# Fitting a nanobody to the thyroglobulin type-1 domain of IGFBP-5

The site posed a problem of mixed chemistry: exposed leucine, methionine and proline side chains lay among arginines and lysines. A binder had to cover the nonpolar surface without burying those charges unpaired. The target was the thyroglobulin type-1 domain of human insulin-like growth factor-binding protein 5, and the binder was a 123-residue nanobody. All structures and binding changes were computed, and none was measured at the bench.

Target sequence: QGPCRRHMEASLQELKASPRMVPRAVYLPNCDRKGFYKRKQCKPSRGRKRGICWCVDKYGMKLPGMEYVDGDFQC

Starting nanobody: EVQLVESGGGLVQPGGSLRLSCAASGFSFSIDDNIGWVRRAPGKGEELVAYLLPGYSFTWYADSVKGRFTISADISKNTAYLQMNSLRVEDTAVYYCARGENLIFGVDGFDYWGQGTLVTVSS

A model of the two together, with the target as the first chain:
Amino acid sequence: QGPCRRHMEASLQELKASPRMVPRAVYLPNCDRKGFYKRKQCKPSRGRKRGICWCVDKYGMKLPGMEYVDGDFQC
Amino acid sequence: EVQLVESGGGLVQPGGSLRLSCAASGFSFSIDDNIGWVRRAPGKGEELVAYLLPGYSFTWYADSVKGRFTISADISKNTAYLQMNSLRVEDTAVYYCARGENLIFGVDGFDYWGQGTLVTVSS
């Protein structure tokens, strides 16, 4: 299994175990079909409806560059 | 034009069942999408009731509906569904279908929303 797939499976297991209040937004890793990270990753942004995105290599390591509001740039 | 259109709502007695449908047009549901059903009851905010990640065969349900509601999708028909069984008065709400391209779990993670279908559970 690729590293992103393992990360996703762990995240989904936490959601199933998660208890008290349902969060309005939780980051999930975006994986390709081989289980590696897609180049674009997005997390929830506090106070904004659009997510904050950044660029990664296939192992999930941040590439040089700033985070950006989803829709304002592409990796 | 991208649209999600819900149907199947209506008036039903407690203990009854309804099946909601959500047809996508202007885009196709992908196995890589996240799909959800969100409801808004009178005087309340948005509640995520069901969530589906088709590519992971993953479903999630709010505790208030667990065991009674089932989310599914038929990618070939470009349609998502919510089967609602053993309905209660407190299930009365407008139900919205929603889709997200970026995988962010929760009501704030969806980028397309339908206009909603009313479900009324009353004697």

Numbering ran sequentially along each chain rather than by an antibody scheme, and residues below belong to the binder unless assigned to the target. Each round made substitutions in the incumbent, the best design up to that point.

## CDR3 and the neighbouring loops

Round 1. According to the prediction, the N102Q+L103P variant bound better than the starting design. In CDR3, Gln102 kept the packing on target Cys42 but hydrogen-bonded to target Asn30, where Asn102 had bonded to target Asp70. Pro103 preserved leucine's backbone hydrogen bond to target Leu28 and its contact with target Asn30, and now also packed against that leucine. Glutamine's reach or proline's rigidity may have helped, but their effects were not separated. The variant became the incumbent.

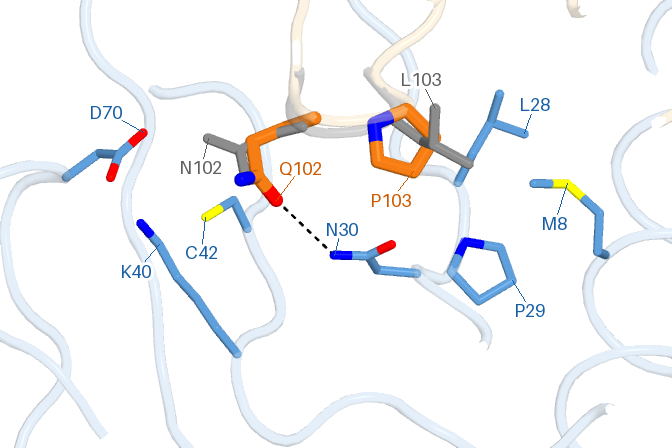
N102Q+L103P near target Leu28, Asn30, Cys42 and Asp70, with old side chains gray, new ones orange and target residues blue. Dashes in these pictures mark polar contacts in a single prediction; the text counts only contacts that most of the models share.

Round 2. The I31L+G106D change did not appreciably alter predicted affinity. Position 31 in CDR1 had no lasting contact with either side chain. Gly106 had only grazed the target, whereas Asp106 formed a salt bridge with target Arg24. Framework Glu46 lost its bridge to the same arginine, so one charge pair may simply have replaced another. The incumbent stayed.

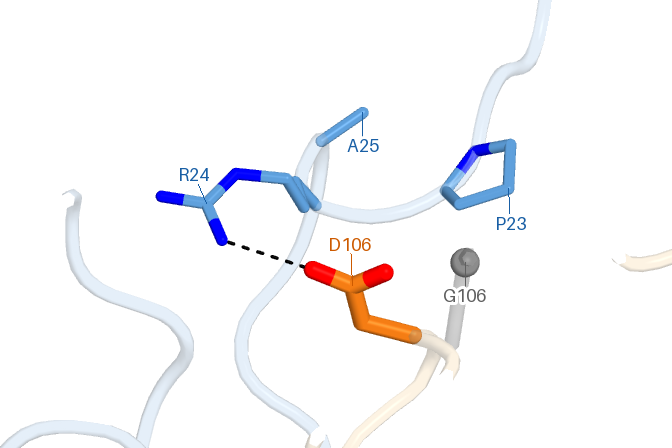
G106D beside target Pro23, Arg24 and Ala25.

Round 3. For Y56I+F58Y, computed affinity declined from the incumbent's. Both CDR2 positions lay against a target helix. Ile56 still touched target Arg5 and Met8 but lost the tyrosine's contact with target Leu12. Tyr58 gained a hydrogen bond to the backbone of target Leu12 while giving up target Leu15. Thinner coverage of the helix's leucines was a plausible cost, and the pair was dropped.

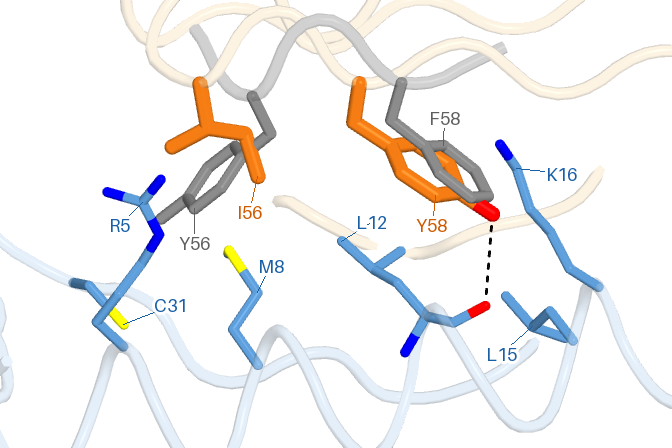
Y56I+F58Y with target Arg5, Met8, Leu12, Leu15 and Lys16.

Round 4. With Q102M+P103N, predicted binding stayed about where it was. Met102 traded glutamine's hydrogen bond for broader packing over target Asn30, Lys40, Gln41 and Cys42. Asn103 lost the backbone bond to target Leu28 but hydrogen-bonded to target Pro29 and Asn30. The nanobody shifted, and gains and losses apparently cancelled. Neither substitution was kept.

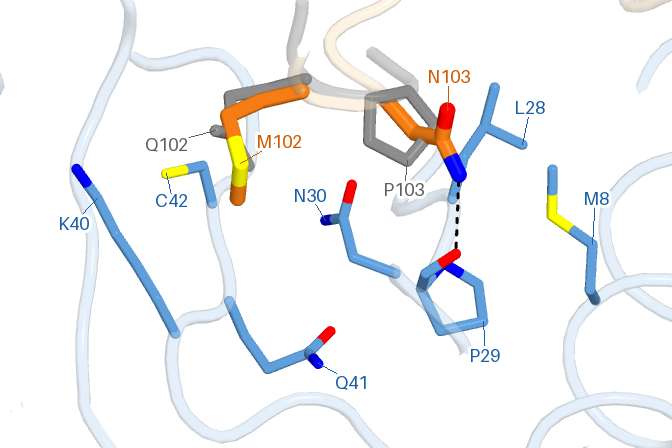
Q102M+P103N among target Leu28, Pro29, Asn30, Lys40 and Cys42.

Round 5. In modelled binding, the S28T+F105G variant was slightly improved. Position 28 made no steady contact before or after. Phe105 had packed against target Leu15, Val22, Val26 and Leu28, with a backbone bond to target Val26, while Gly105 merely brushed target Pro23 and Arg24. Elsewhere, Tyr51 met target Pro23, Ser30 hydrogen-bonded to target Arg33 and Gly55 to target Arg5, although Pro103 lost its backbone bond. Removing the ring may have let neighbouring loops settle closer. Both substitutions were carried forward.

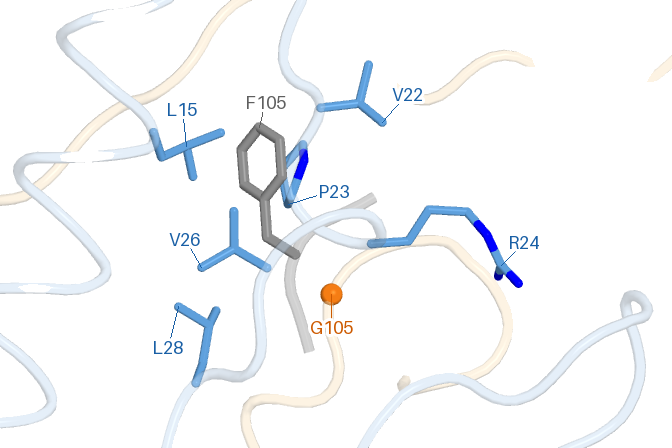
F105G with target Leu15, Val22, Pro23, Arg24, Val26 and Leu28.

Round 6. For F58W+I104F, the predicted result was a loss of binding relative to the incumbent. Trp58 reached the same helix residues as phenylalanine. Phe104 kept isoleucine's contact with target Cys42 but exchanged target Pro44 for target Lys43 and Gly51. Ser30 and Asp32 both let go of target Arg33, suggesting that the added bulk disturbed the fit farther away. The pair was discarded.

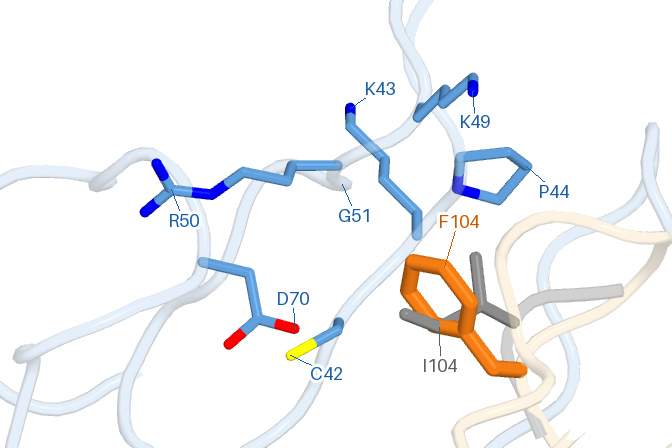
I104F near target Cys42, Lys43, Pro44 and Gly51.

## CDR1, CDR3 and the target's basic residues

Round 7. The prediction had the I31L+S57W variant binding worse than the incumbent. Ile31 had skimmed target Arg33, but neither Leu31 nor either residue at position 57 held a contact, so direct interactions explained little. The nanobody moved, CDR1 lost its bonds to target Arg33, and Glu46 paired with target Arg24 and Arg48. The incumbent was retained.

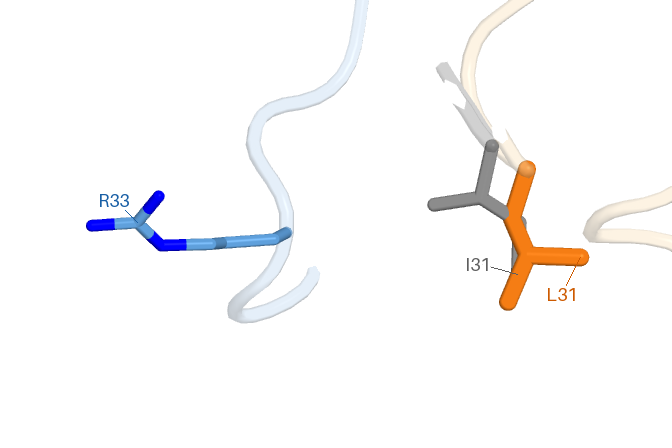
I31L and target Arg33.

Round 8. The I31S+G106D change left computed affinity essentially unaltered. Ser31, like isoleucine, only grazed target Arg33, and Asp106 again replaced a glancing contact with a salt bridge to target Arg24. Asp32 and Glu101 gained bridges to target Lys38 as Ser30 and Asp32 released target Arg33. This looked like another even exchange of polar partners, and it was not adopted.

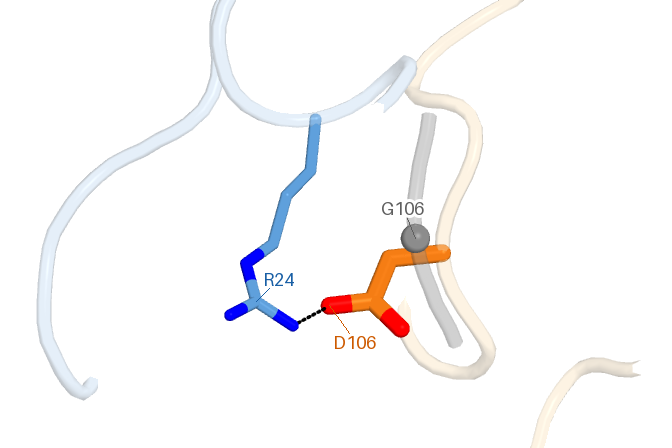
G106D and target Arg24.

Round 9. For I31L+N34E+G106D, predicted affinity improved on the incumbent's. Leu31 remained marginal, and position 34 in CDR1 had no steady contact as asparagine or glutamate. Asp106 rested against target Arg24 and Pro44 without a salt bridge. Asp32 gained a bridge to target Lys38, Tyr51 reached target Leu28 and Gln102 packed on target Asn30, while Asp108 lost its bridge to target Arg24. The other two substitutions had been neutral in round 2, on an earlier background, which pointed to an indirect effect of Glu34, perhaps attraction to the basic surface. This variant became the incumbent.

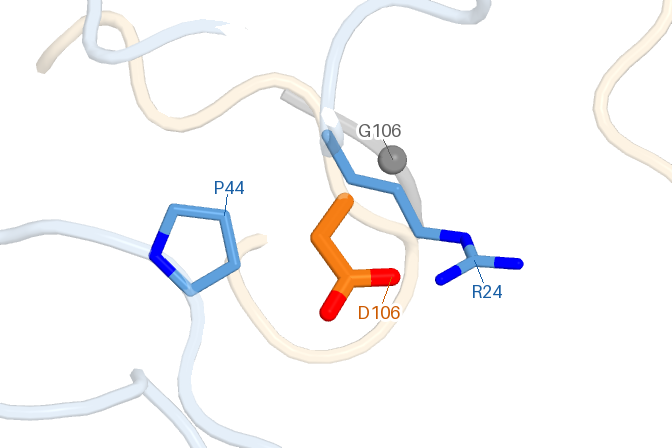
G106D with target Arg24 and Pro44.

## The centre of CDR3

Round 10. With Q102D+D106G, modelled binding went down. Asp102 formed a salt bridge with target Lys38 but abandoned glutamine's contacts with target Asn30 and Cys42. Gly106 no longer packed on target Arg24 and Pro44. The binder shifted and Asp32 lost its salt bridges, so the new carboxylate may have competed with an existing one. The pair was rejected.

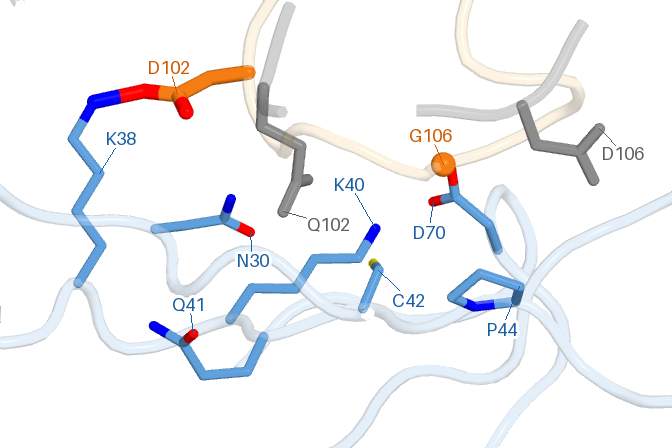
Q102D+D106G among target Asn30, Lys38, Cys42 and Pro44.

Round 11. In predicted binding, the P103G+G105L variant was severely impaired. Pro103 had covered target Met8 and Leu28, whereas glycine scarcely reached target Asn30. Leu105 lost the backbone hydrogen bond that Gly105 had made with target Arg24 and lay against target Asp70 in an altered pose. A looser loop, a crowded position 105 or both could have been responsible. The incumbent stood.

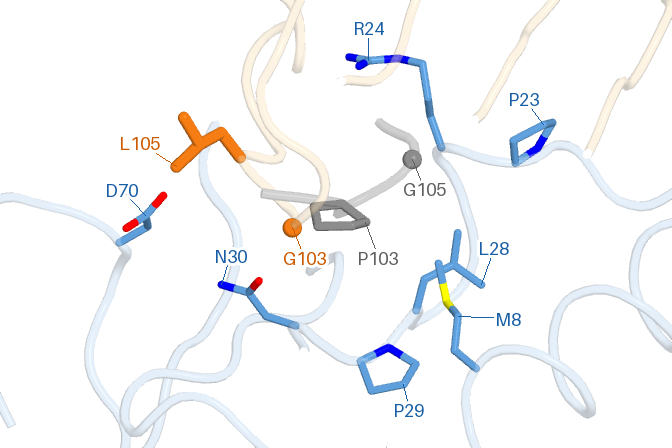
P103G+G105L with target Met8, Arg24, Leu28, Asn30 and Asp70.

Round 12. For L31I+D106G, the computed result was near parity with the incumbent, which stayed in place. Position 31 still only brushed target Arg33. Gly106 loosened the contact with target Arg24 and Pro44, but Asp108 recovered its bridge to that arginine. This variant differed from the round 5 design only by N34E, which strengthened the case for Glu34 as the source of the round 9 gain.

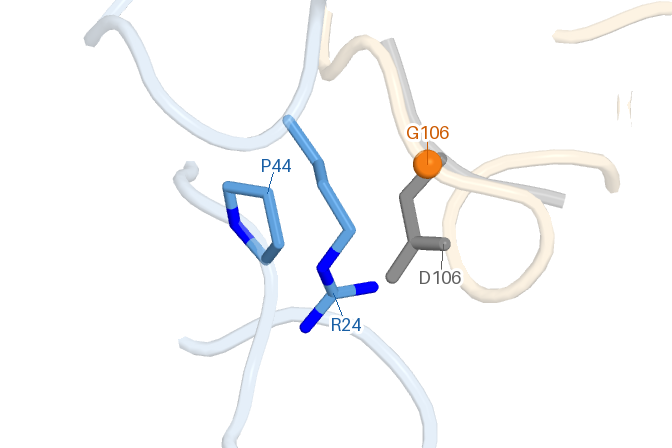
D106G beside target Arg24 and Pro44.

## CDR2 and CDR3 over the nonpolar patch

Round 13. The Y56F+G105I variant was predicted to bind worse than the incumbent. Phe56 kept tyrosine's helix contacts and added target Glu9. Ile105 lost the backbone bond to target Arg24 and packed on target Pro23 and Leu28, both of which Tyr51 vacated. That suggested competition for one surface, though the missing hydroxyl at position 56 could also have mattered. Neither substitution was retained.

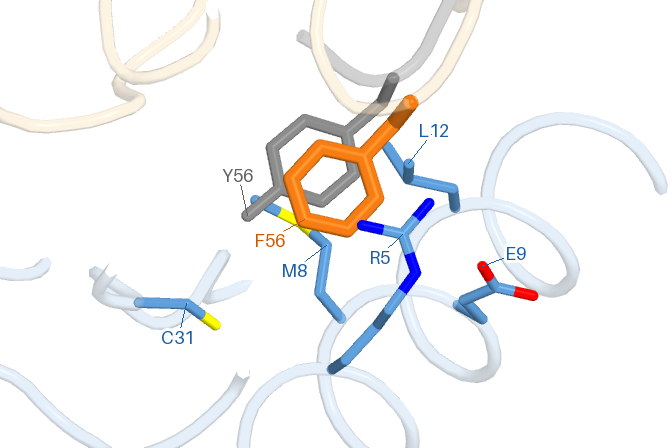
Y56F against target Arg5, Met8, Glu9 and Leu12.

Round 14. The L52F+P103G change sharply decreased predicted affinity. Position 52 in CDR2 had no stable contact in either form. Gly103 gave up proline's packing on target Met8 and Leu28, and its neighbour Gln102 stopped packing on target Asn30 and Cys42. Added loop flexibility was a likely contributor, although an internal effect of Phe52 was not excluded. The pair was dropped.

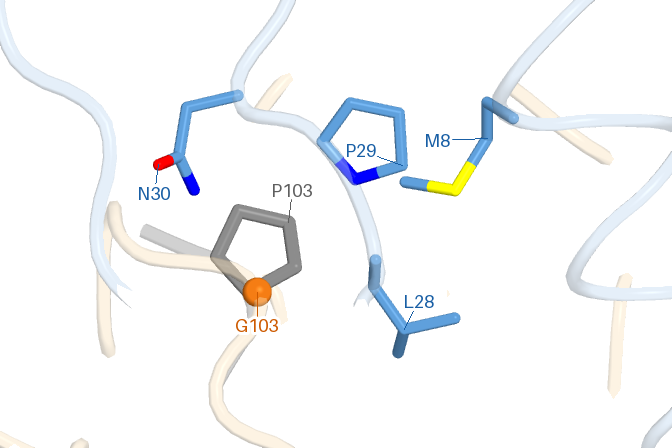
P103G near target Met8, Leu28, Pro29 and Asn30.

Round 15. For F58Q+P103V+D108Q, expected affinity fell far below the incumbent's. Phe58 had covered target Leu12, Leu15 and Lys16, and Pro103 had covered target Met8 and Leu28. Asp108 had touched target Lys49 and shared a backbone bond with target Arg50. The variant could not be placed reliably on the target, so there were no new contacts to interpret. It was set aside.

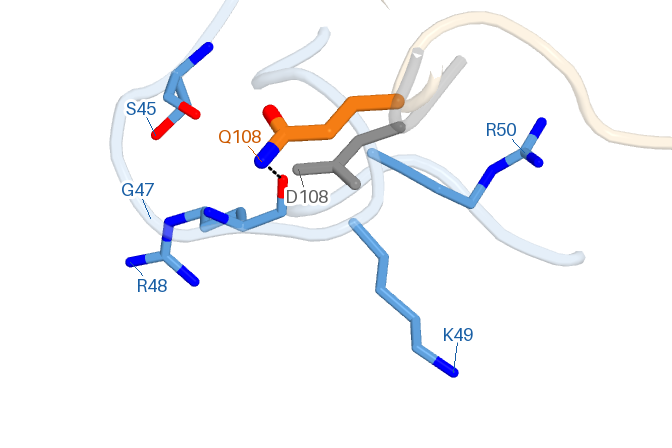
D108Q with target Arg48, Lys49 and Arg50.

Round 16. With Y56I+P103Y, computed binding dropped steeply. Ile56 held only target Met8, losing target Arg5 and Leu12. Tyr103, despite its size, kept target Leu28 but lost target Met8. Tyr51 and Trp60 also came away from target Leu28 and Leu15, respectively. The patch seemed to need a matching shape as well as nonpolar atoms, and the incumbent remained.

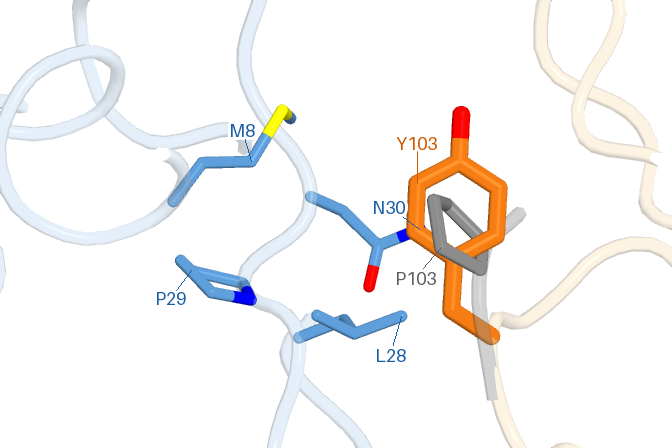
P103Y beside target Met8, Leu28, Pro29 and Asn30.

Round 17. In modelled binding, the Y56M+P103V variant was greatly impaired. Met56 kept target Arg5 and Met8 but swapped target Leu12 for target Glu9. Val103 retained proline's partners and added a backbone bond to target Asn30. Local contacts hardly explained so large a loss, which might have reflected the replacement of rigid rings with more mobile residues. The pair was not kept.

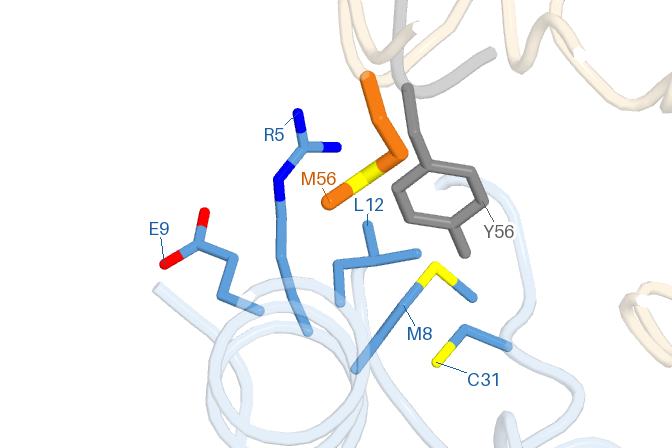
Y56M against target Arg5, Met8, Glu9 and Leu12.

Round 18. For L31I+G105F, the predicted result was a large loss of binding. Position 31 stayed peripheral. Phe105 kept the backbone bond to target Arg24 and spread over target Leu15, Val22, Pro23 and Leu28. However, Tyr51 lost target Pro23 and Leu28, as in round 13, and Asp32 lost target Lys38. Since L31I had been tolerated in round 12, the ring was the likelier cause. The incumbent was unchanged.

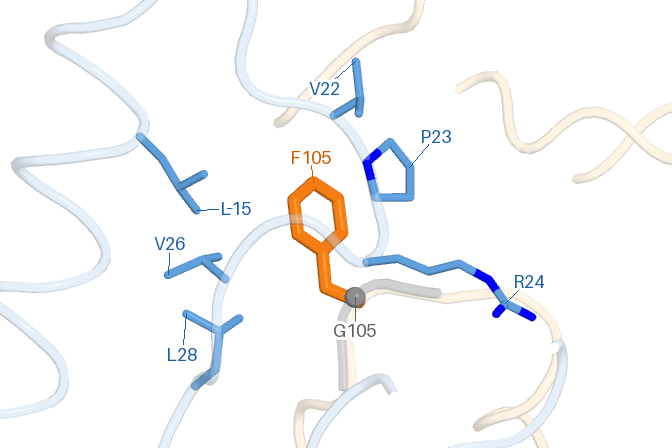
G105F among target Leu15, Val22, Pro23, Arg24 and Leu28.

## The whole interface

The best design was that of round 9, carrying S28T+I31L+N34E+N102Q+L103P+F105G+G106D. It was predicted to bind far better than the start, with a confidently modelled interface.

Final nanobody: EVQLVESGGGLVQPGGSLRLSCAASGFTFSLDDEIGWVRRAPGKGEELVAYLLPGYSFTWYADSVKGRFTISADISKNTAYLQMNSLRVEDTAVYYCARGEQPIGDVDGFDYWGQGTLVTVSS

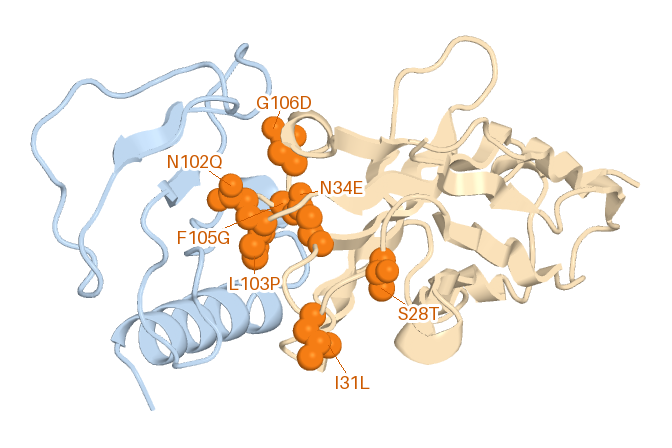
The final complex, with the target pale blue, the binder pale orange and side chains that differ from the start as orange spheres.

Along the target helix, the predictions favored aromatic cover: Tyr56 on target Arg5, Met8 and Leu12, and Phe58 on target Leu12, Leu15 and Lys16, supported by Leu53. Tyr51 and Trp60 extended that cover around target Pro23. In CDR3 they favored a neutral amide, Gln102, at target Asn30, compact Pro103 on target Met8 and Leu28, aliphatic Ile104 on target Cys42 and Pro44, and Gly105 bonding through its backbone to target Arg24. They also favored an acidic CDR1, with Asp32 bridging target Arg33 and Lys38 and Glu34 apparently acting indirectly. Positions 31 and 106 seemed tolerant.

The predictions disfavored variants with a nonaromatic residue at 56, aspartate at 102, bulk at 105, or glycine, valine or tyrosine at 103, although Asn103 was tolerated alongside Met102. These substitutions all came with others, so individual blame remained an inference. Overall, added packing or a new salt bridge tended to bring no predicted benefit when it took over a partner that another binder residue already held.